How can a small helical protein grip a surface that mixes greasy side chains with lysines and exposed backbone? This site on transcription elongation factor GreA, from Erysipelotrichaceae, is built largely of loops, and a binder must cover their nonpolar parts while satisfying the polar groups it buries.

Target sequence: MDKIYVTKEGYESLKAELRYLIDVERPQVLQEIKEARAQGDLSENADYDAARDKQAIIEAKITELTEKIENAQIIATTGNSNVVKIGCYVVLKFSNGLPEAEYHIVGSTEVNPKENKISNECALAKAIMGAKTGDVVTVKAAKPYEVEITYCGMKSSKK

Starting minibinder: QSSQFFRIARETARDMAEALENGDIEEFYNIATNFYIMYADDPLFKALMKEVRKESGDDDDDDDDDDDLFERFIRLFSRKRFFRLLRRLQ

Predicted structure:
């Protein structure tokens, strides 16, 4: 059983999705099944078949999310907000010509390049992990470069 | 591990292609940069770029010019070609 590492925000997002499935989607599909059964002949009832297929998908997703939540390892420290850790937003200034940008350091399941969510396992994240705001660190890439940490916090520097 | 790389690579290529289609060059480069930052040293990414070099006919025994790896990634981007190469590495 593999543990998954998530931010507190990611964990809460998983819980919110599970709650929505249980409180909203599951009762809704059960009502759809009930209404389709009330129409009589189930052997040729496309609405009943569709509702049962939807139910199976919902139950499978509930099972999947429950397992993820039970195996989640939350990176939740009450440490100093100026120290880089998983879940931090960091603003980085690069020596290699890349533009200064804010990144959210997340677990592997939350990675999204479009939204500036980078893996805690990548070389950049590893290099800055444990560093403090104001530090300059070297990223051990094929061509090494330096990064200055100009902001670190558990909240985005942009509101 | 390897399935995560291929999933993210596919999503990245799709998002980059969409940005180009919309004429949003800044979004294109932002997405490419973030992917590169995460995976430039990943063995699967390096293997992909080697395969791209071999298919293009470039001299692959010249100095490994890491300065150009990001630009090579950008230049060789093609929605169809990129997806084909990703499948061969799986």

Every structure and binding outcome here is computed, with nothing measured at the bench. Each candidate is compared with the parent sequence, the best design so far, and only an improvement replaces it. The binder has 90 residues; every residue named with a higher number belongs to the target, and the rest to the binder.

## Candidate 1

Problem: Is R81A+L85K predicted to bind worse than the parent sequence?

Solution: No, they're comparable. Neither helix 5 position holds a target contact before or after, and the parent sequence stays.

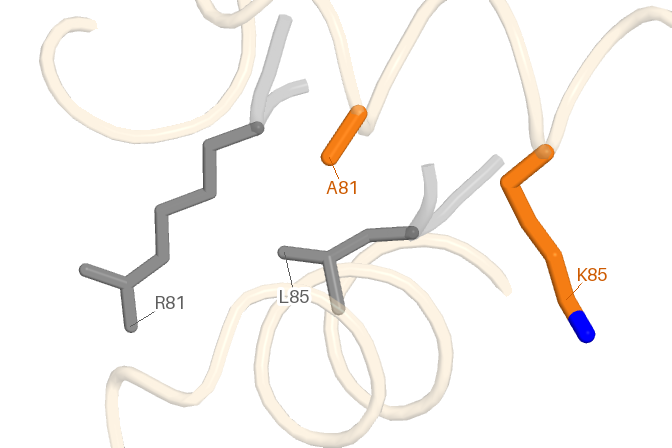
R81A+L85K, with old side chains gray and new ones orange; target residues, elsewhere blue, are too distant to draw. Here and below, any dashes link polar atoms that lie close in one sampled model; only those that persist from model to model count as bonds in the text.

## Candidate 2

Problem: Does I8V+D68E favour predicted binding or disfavour it?

Solution: It favours it, and both substitutions carry forward. Val8 in helix 1 keeps isoleucine's contacts with target Val111 and Pro113, while position 68 stays unengaged. Gln4 gains Thr109 and Arg7 hydrogen-bonds to the Ser108 and Thr109 backbone, though Ile37 loses Phe94. The smaller valine may let helix 1 settle closer.

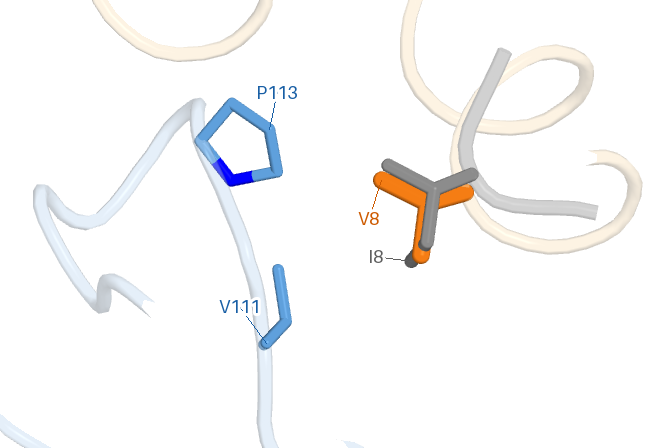
I8V beside target Val111 and Pro113.

## Candidate 3

Problem: How does M38Y+D66Y stack up on modelled binding?

Solution: Roughly level, so neither is kept. In helix 2, Tyr38 retains methionine's contacts with Val111, Pro113 and Ile118, trading Cys122 for Tyr103 and Lys117, whose backbone it hydrogen-bonds. Gln1 picks up Cys122, and position 66 stops grazing Lys143. The new contacts bring no evident advantage.

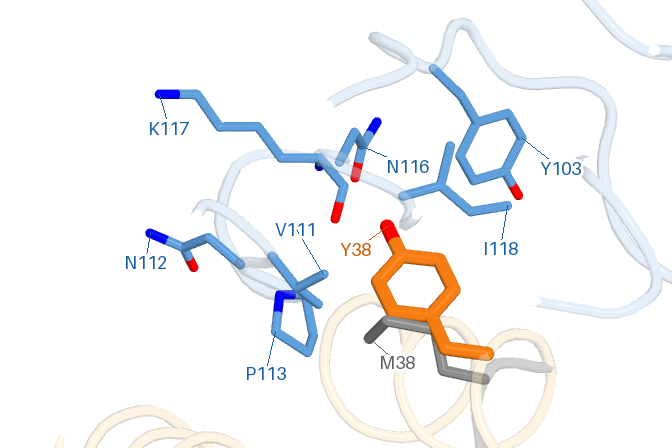
M38Y among target Tyr103, Val111, Pro113, Lys117 and Ile118.

## Candidate 4

Problem: Is Q1H+V8A expected to bind worse?

Solution: Yes, far worse. Ala8 loses Val111 and Pro113, probably because a methyl group cannot reach them. His1 also gives up glutamine's faint contacts with Ser119 and Glu121, so blame may be shared.

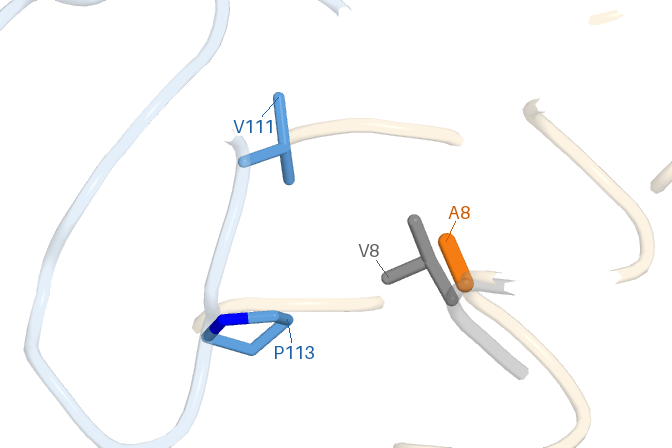
V8A beside target Val111 and Pro113.

## Candidate 5

Problem: Does E27Q+F35Q favour or disfavour computed binding?

Solution: It strongly disfavours it. In helix 2, Phe35 rests against target Pro113, whereas polar Gln35 only brushes it, plausibly sacrificing a good ring-to-ring fit. Position 27 still skims Lys114 but no longer offers an opposite charge.

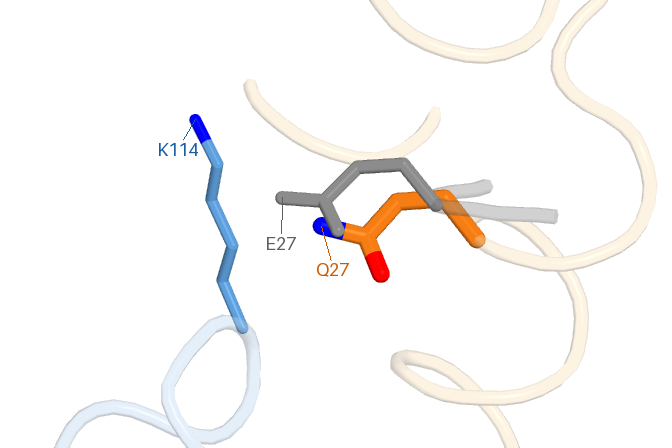
E27Q near target Lys114, with the old binder laid onto the new pose.

## Candidate 6

Problem: Where does Q4S+V8L stand against the parent sequence on predicted binding?

Solution: Behind it. The shorter Ser4 loses Ser108 and Thr109, Leu8 keeps Pro113 but loses Val111, and Arg7's backbone hydrogen bonds disappear. Shape, as well as greasiness, seems to matter along helix 1.

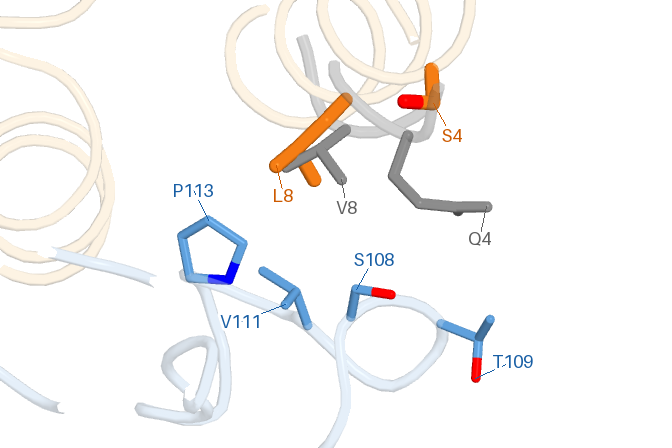
Q4S+V8L facing target Ser108, Thr109, Val111 and Pro113.

## Candidate 7

Problem: Is V8I+T12F modelled as a weaker binder?

Solution: Yes, much weaker. Phe12 leans on Pro113, which threonine hardly reached, while Ile8 keeps only Val111. Gln4 and Arg7 both lose Thr109, suggesting that the added bulk displaces helix 1.

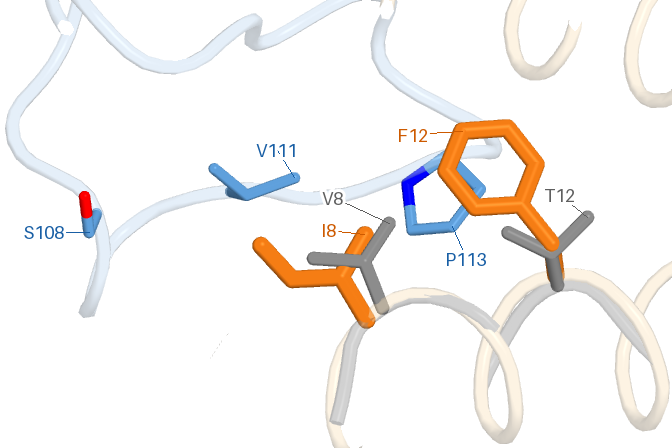
V8I+T12F near target Ser108, Val111 and Pro113, with the old binder laid onto the new pose.

## Candidate 8

Problem: Does T33D+F35L help or hinder predicted binding?

Solution: It hinders it greatly. Asp33 retains threonine's contact with Leu98 but puts a charge against that nonpolar side chain. Leu35 scarcely reaches Pro113, hinting that hydrophobicity alone cannot replace the aromatic ring.

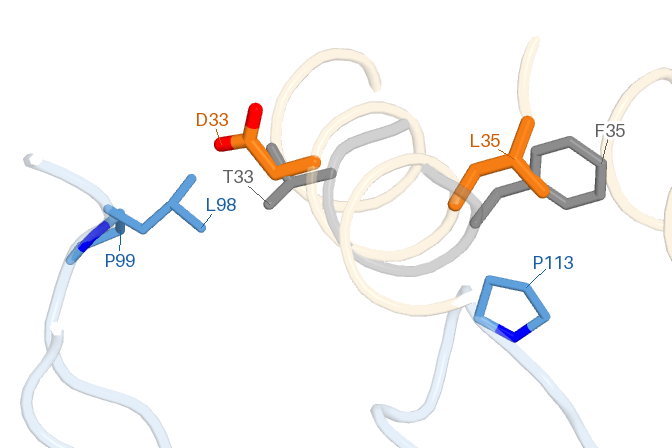
T33D+F35L beside target Leu98, Pro99 and Pro113.

## Candidate 9

Problem: How does F35M+I37Y compare with the parent sequence on computed binding?

Solution: Far behind it. In the parent sequence, Phe35 meets Pro113, and Ile37 meets Leu98 and Leu124. The candidate cannot be placed reliably, so no new contacts explain the drop.

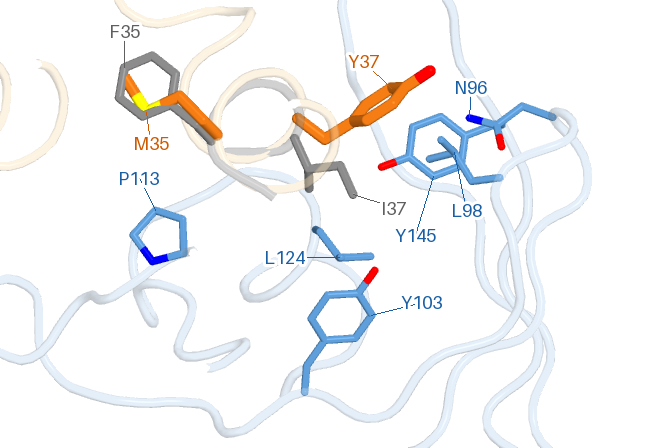
F35M+I37Y laid onto the earlier pose, near target Leu98, Tyr103, Pro113 and Leu124.

## Candidate 10

Problem: Is E27R+I31L predicted to bind worse?

Solution: Yes, far worse, and its placement is uncertain. Ile31 normally lies against target Lys114, with Glu27 at the margin. Charge repulsion or leucine's different branching could disturb that arrangement.

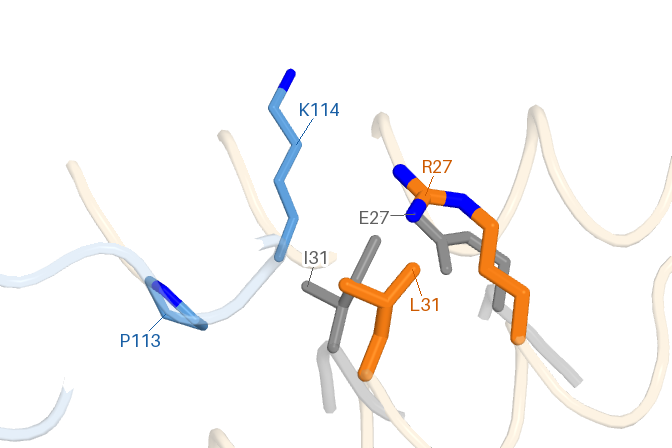
E27R+I31L beside target Pro113 and Lys114.

## Candidate 11

Problem: Does I31Y+M38Y favour modelled binding or disfavour it?

Solution: It disfavours it heavily, leaving no trustworthy pose. Because Tyr38 is tolerated in candidate 3, suspicion falls on Tyr31, whose ring may not fit where isoleucine meets Lys114.

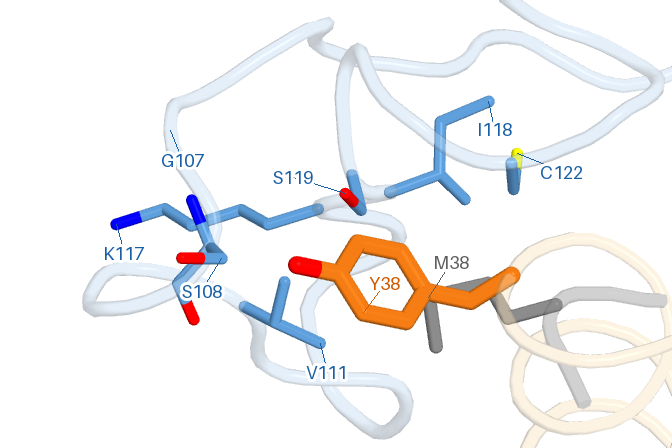
M38Y laid onto the earlier pose, near target Val111, Ile118, Ser119 and Cys122.

## Candidate 12

Problem: How does R7M+E27K stack up on expected binding?

Solution: Far behind. Methionine's side chain cannot donate arginine's hydrogen bonds to the Ser108 and Thr109 backbone, although Gln4 gains one to Ser108. Lys27 presses against target Lys114, bringing like charges together. Either substitution could be costly.

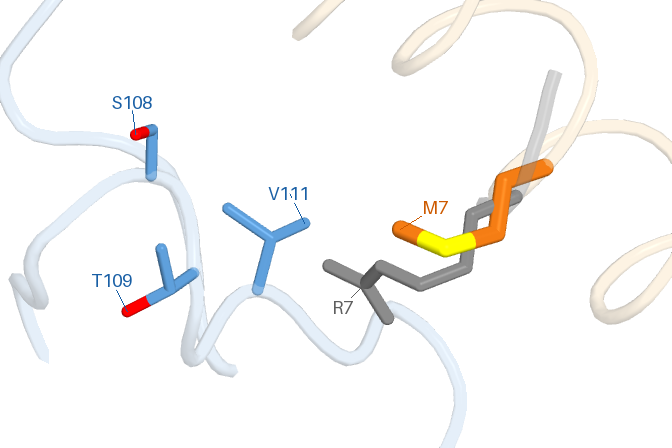
R7M beside target Ser108, Thr109 and Val111.

## Candidate 13

Problem: Is N34E+I37K computed to be the poorer binder?

Solution: Yes, by a wide margin. Asn34 hydrogen-bonds to the Pro113 backbone and to Asn116, and glutamate lacks its donor group. Lys37 brings charge where isoleucine meets Leu98 and Leu124. Without a dependable pose, both explanations remain inferences.

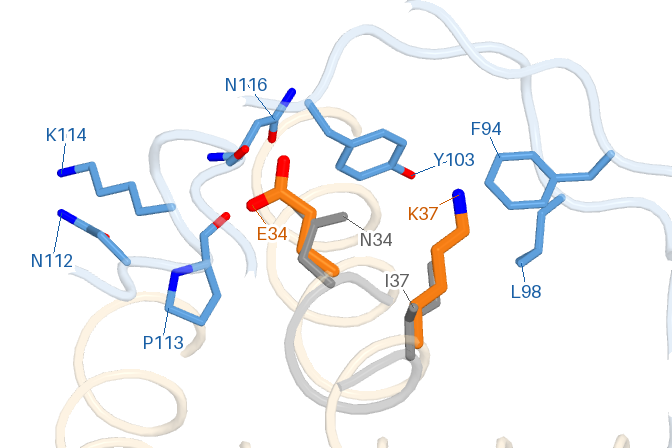
N34E+I37K laid onto the earlier pose, near target Leu98, Tyr103, Pro113 and Asn116.

## Candidate 14

Problem: Does Q1Y+I31E favour or disfavour predicted binding?

Solution: It sharply disfavours it, and the new contacts cannot be established. Glutamate might seem a natural partner for Lys114, but Ile31's nonpolar contact may matter more. Replacing Gln1, which only grazes the target, could also contribute.

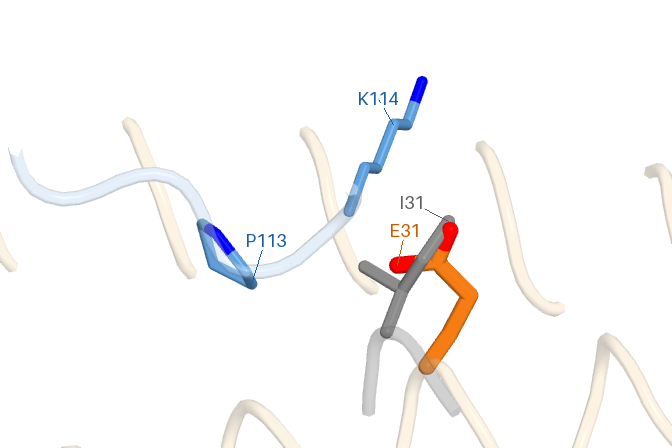
I31E beside target Pro113 and Lys114.

## Candidate 15

Problem: How does N30R+D66N fare against the parent sequence on modelled binding?

Solution: Ahead of it, so both carry forward. Arg30 in helix 2 preserves asparagine's hydrogen bond to Asn116 and adds one to the Lys114 backbone. Position 66 loses its slight touch on Lys143, and Met38 loses Cys122. Arginine's longer reach is the likely benefit, though it is not tested alone.

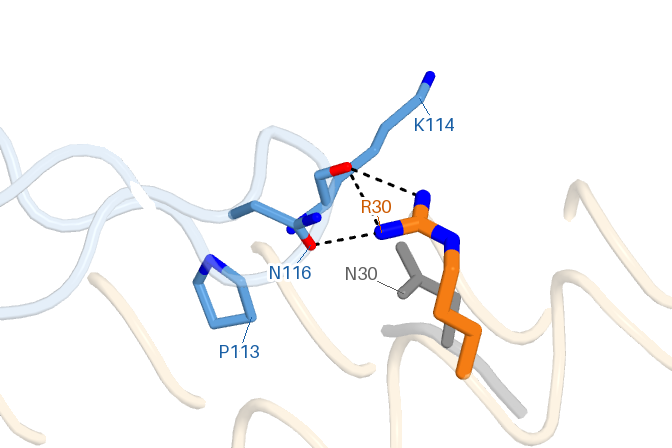
N30R beside target Pro113, Lys114 and Asn116.

## Candidate 16

Problem: Is E11Q+M38E predicted to bind worse than the parent sequence?

Solution: No, it's better, and both are kept. Glu38 trades methionine's contacts with Pro113 and Ile118 for Val111 and Ser119, hydrogen-bonding to the serine's side chain and backbone. Those bonds plausibly offset the cost of bringing a charge into the interface. Position 11 stays unengaged, Gln4 and Arg7 release Ser108, and Thr33 takes over Leu98 from Ile37.

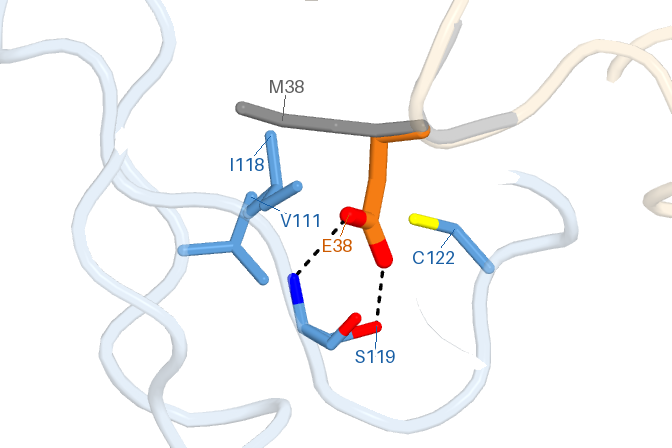
M38E near target Val111, Ile118, Ser119 and Cys122, with the old binder laid onto the new pose.

## What the target wants

Candidate 16 is the overall best, carrying I8V+E11Q+N30R+M38E+D66N+D68E. Its interface is confidently modelled, and its predicted binding is far better than the starting design's.

Final sequence: QSSQFFRVARQTARDMAEALENGDIEEFYRIATNFYIEYADDPLFKALMKEVRKESGDDDDDDDDNDELFERFIRLFSRKRFFRLLRRLQ

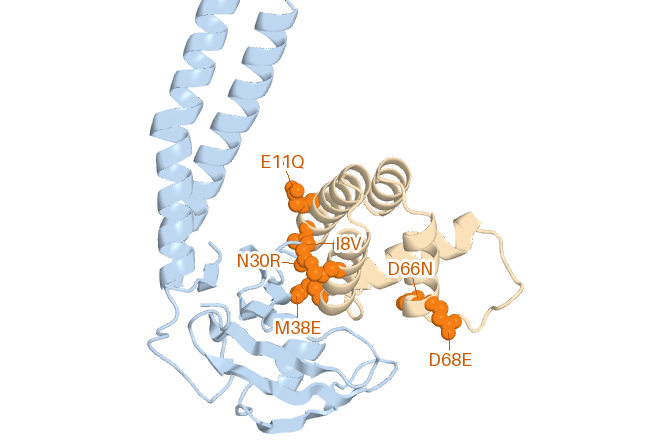
The final complex, with the target pale blue, the binder pale orange and substituted side chains as orange spheres.

The predictions favour helices 1 and 2 fitting closely around the target loop from Val111 to Asn116, although paired substitutions leave individual preferences tentative. The favoured nonpolar contacts are compact Val8 against Val111 and Pro113, aromatic Phe35 against Pro113, Ile31 along Lys114 and Ile37 against Leu124, with uncharged Thr33 beside Leu98.

Around these, they favour donors to exposed target backbone, from Arg7, Arg30 and Asn34, and an acceptor, Glu38, for Ser119. Gln4 rests on Thr109 and Asp15 on Lys114, while Asp65 and Asp67 form salt bridges with Lys143.

They argue against shrinking or enlarging Val8, adding bulk at position 12, replacing Ile31 or Phe35, introducing charge at positions 33, 34 or 37, and making position 27 positive beside target Lys114.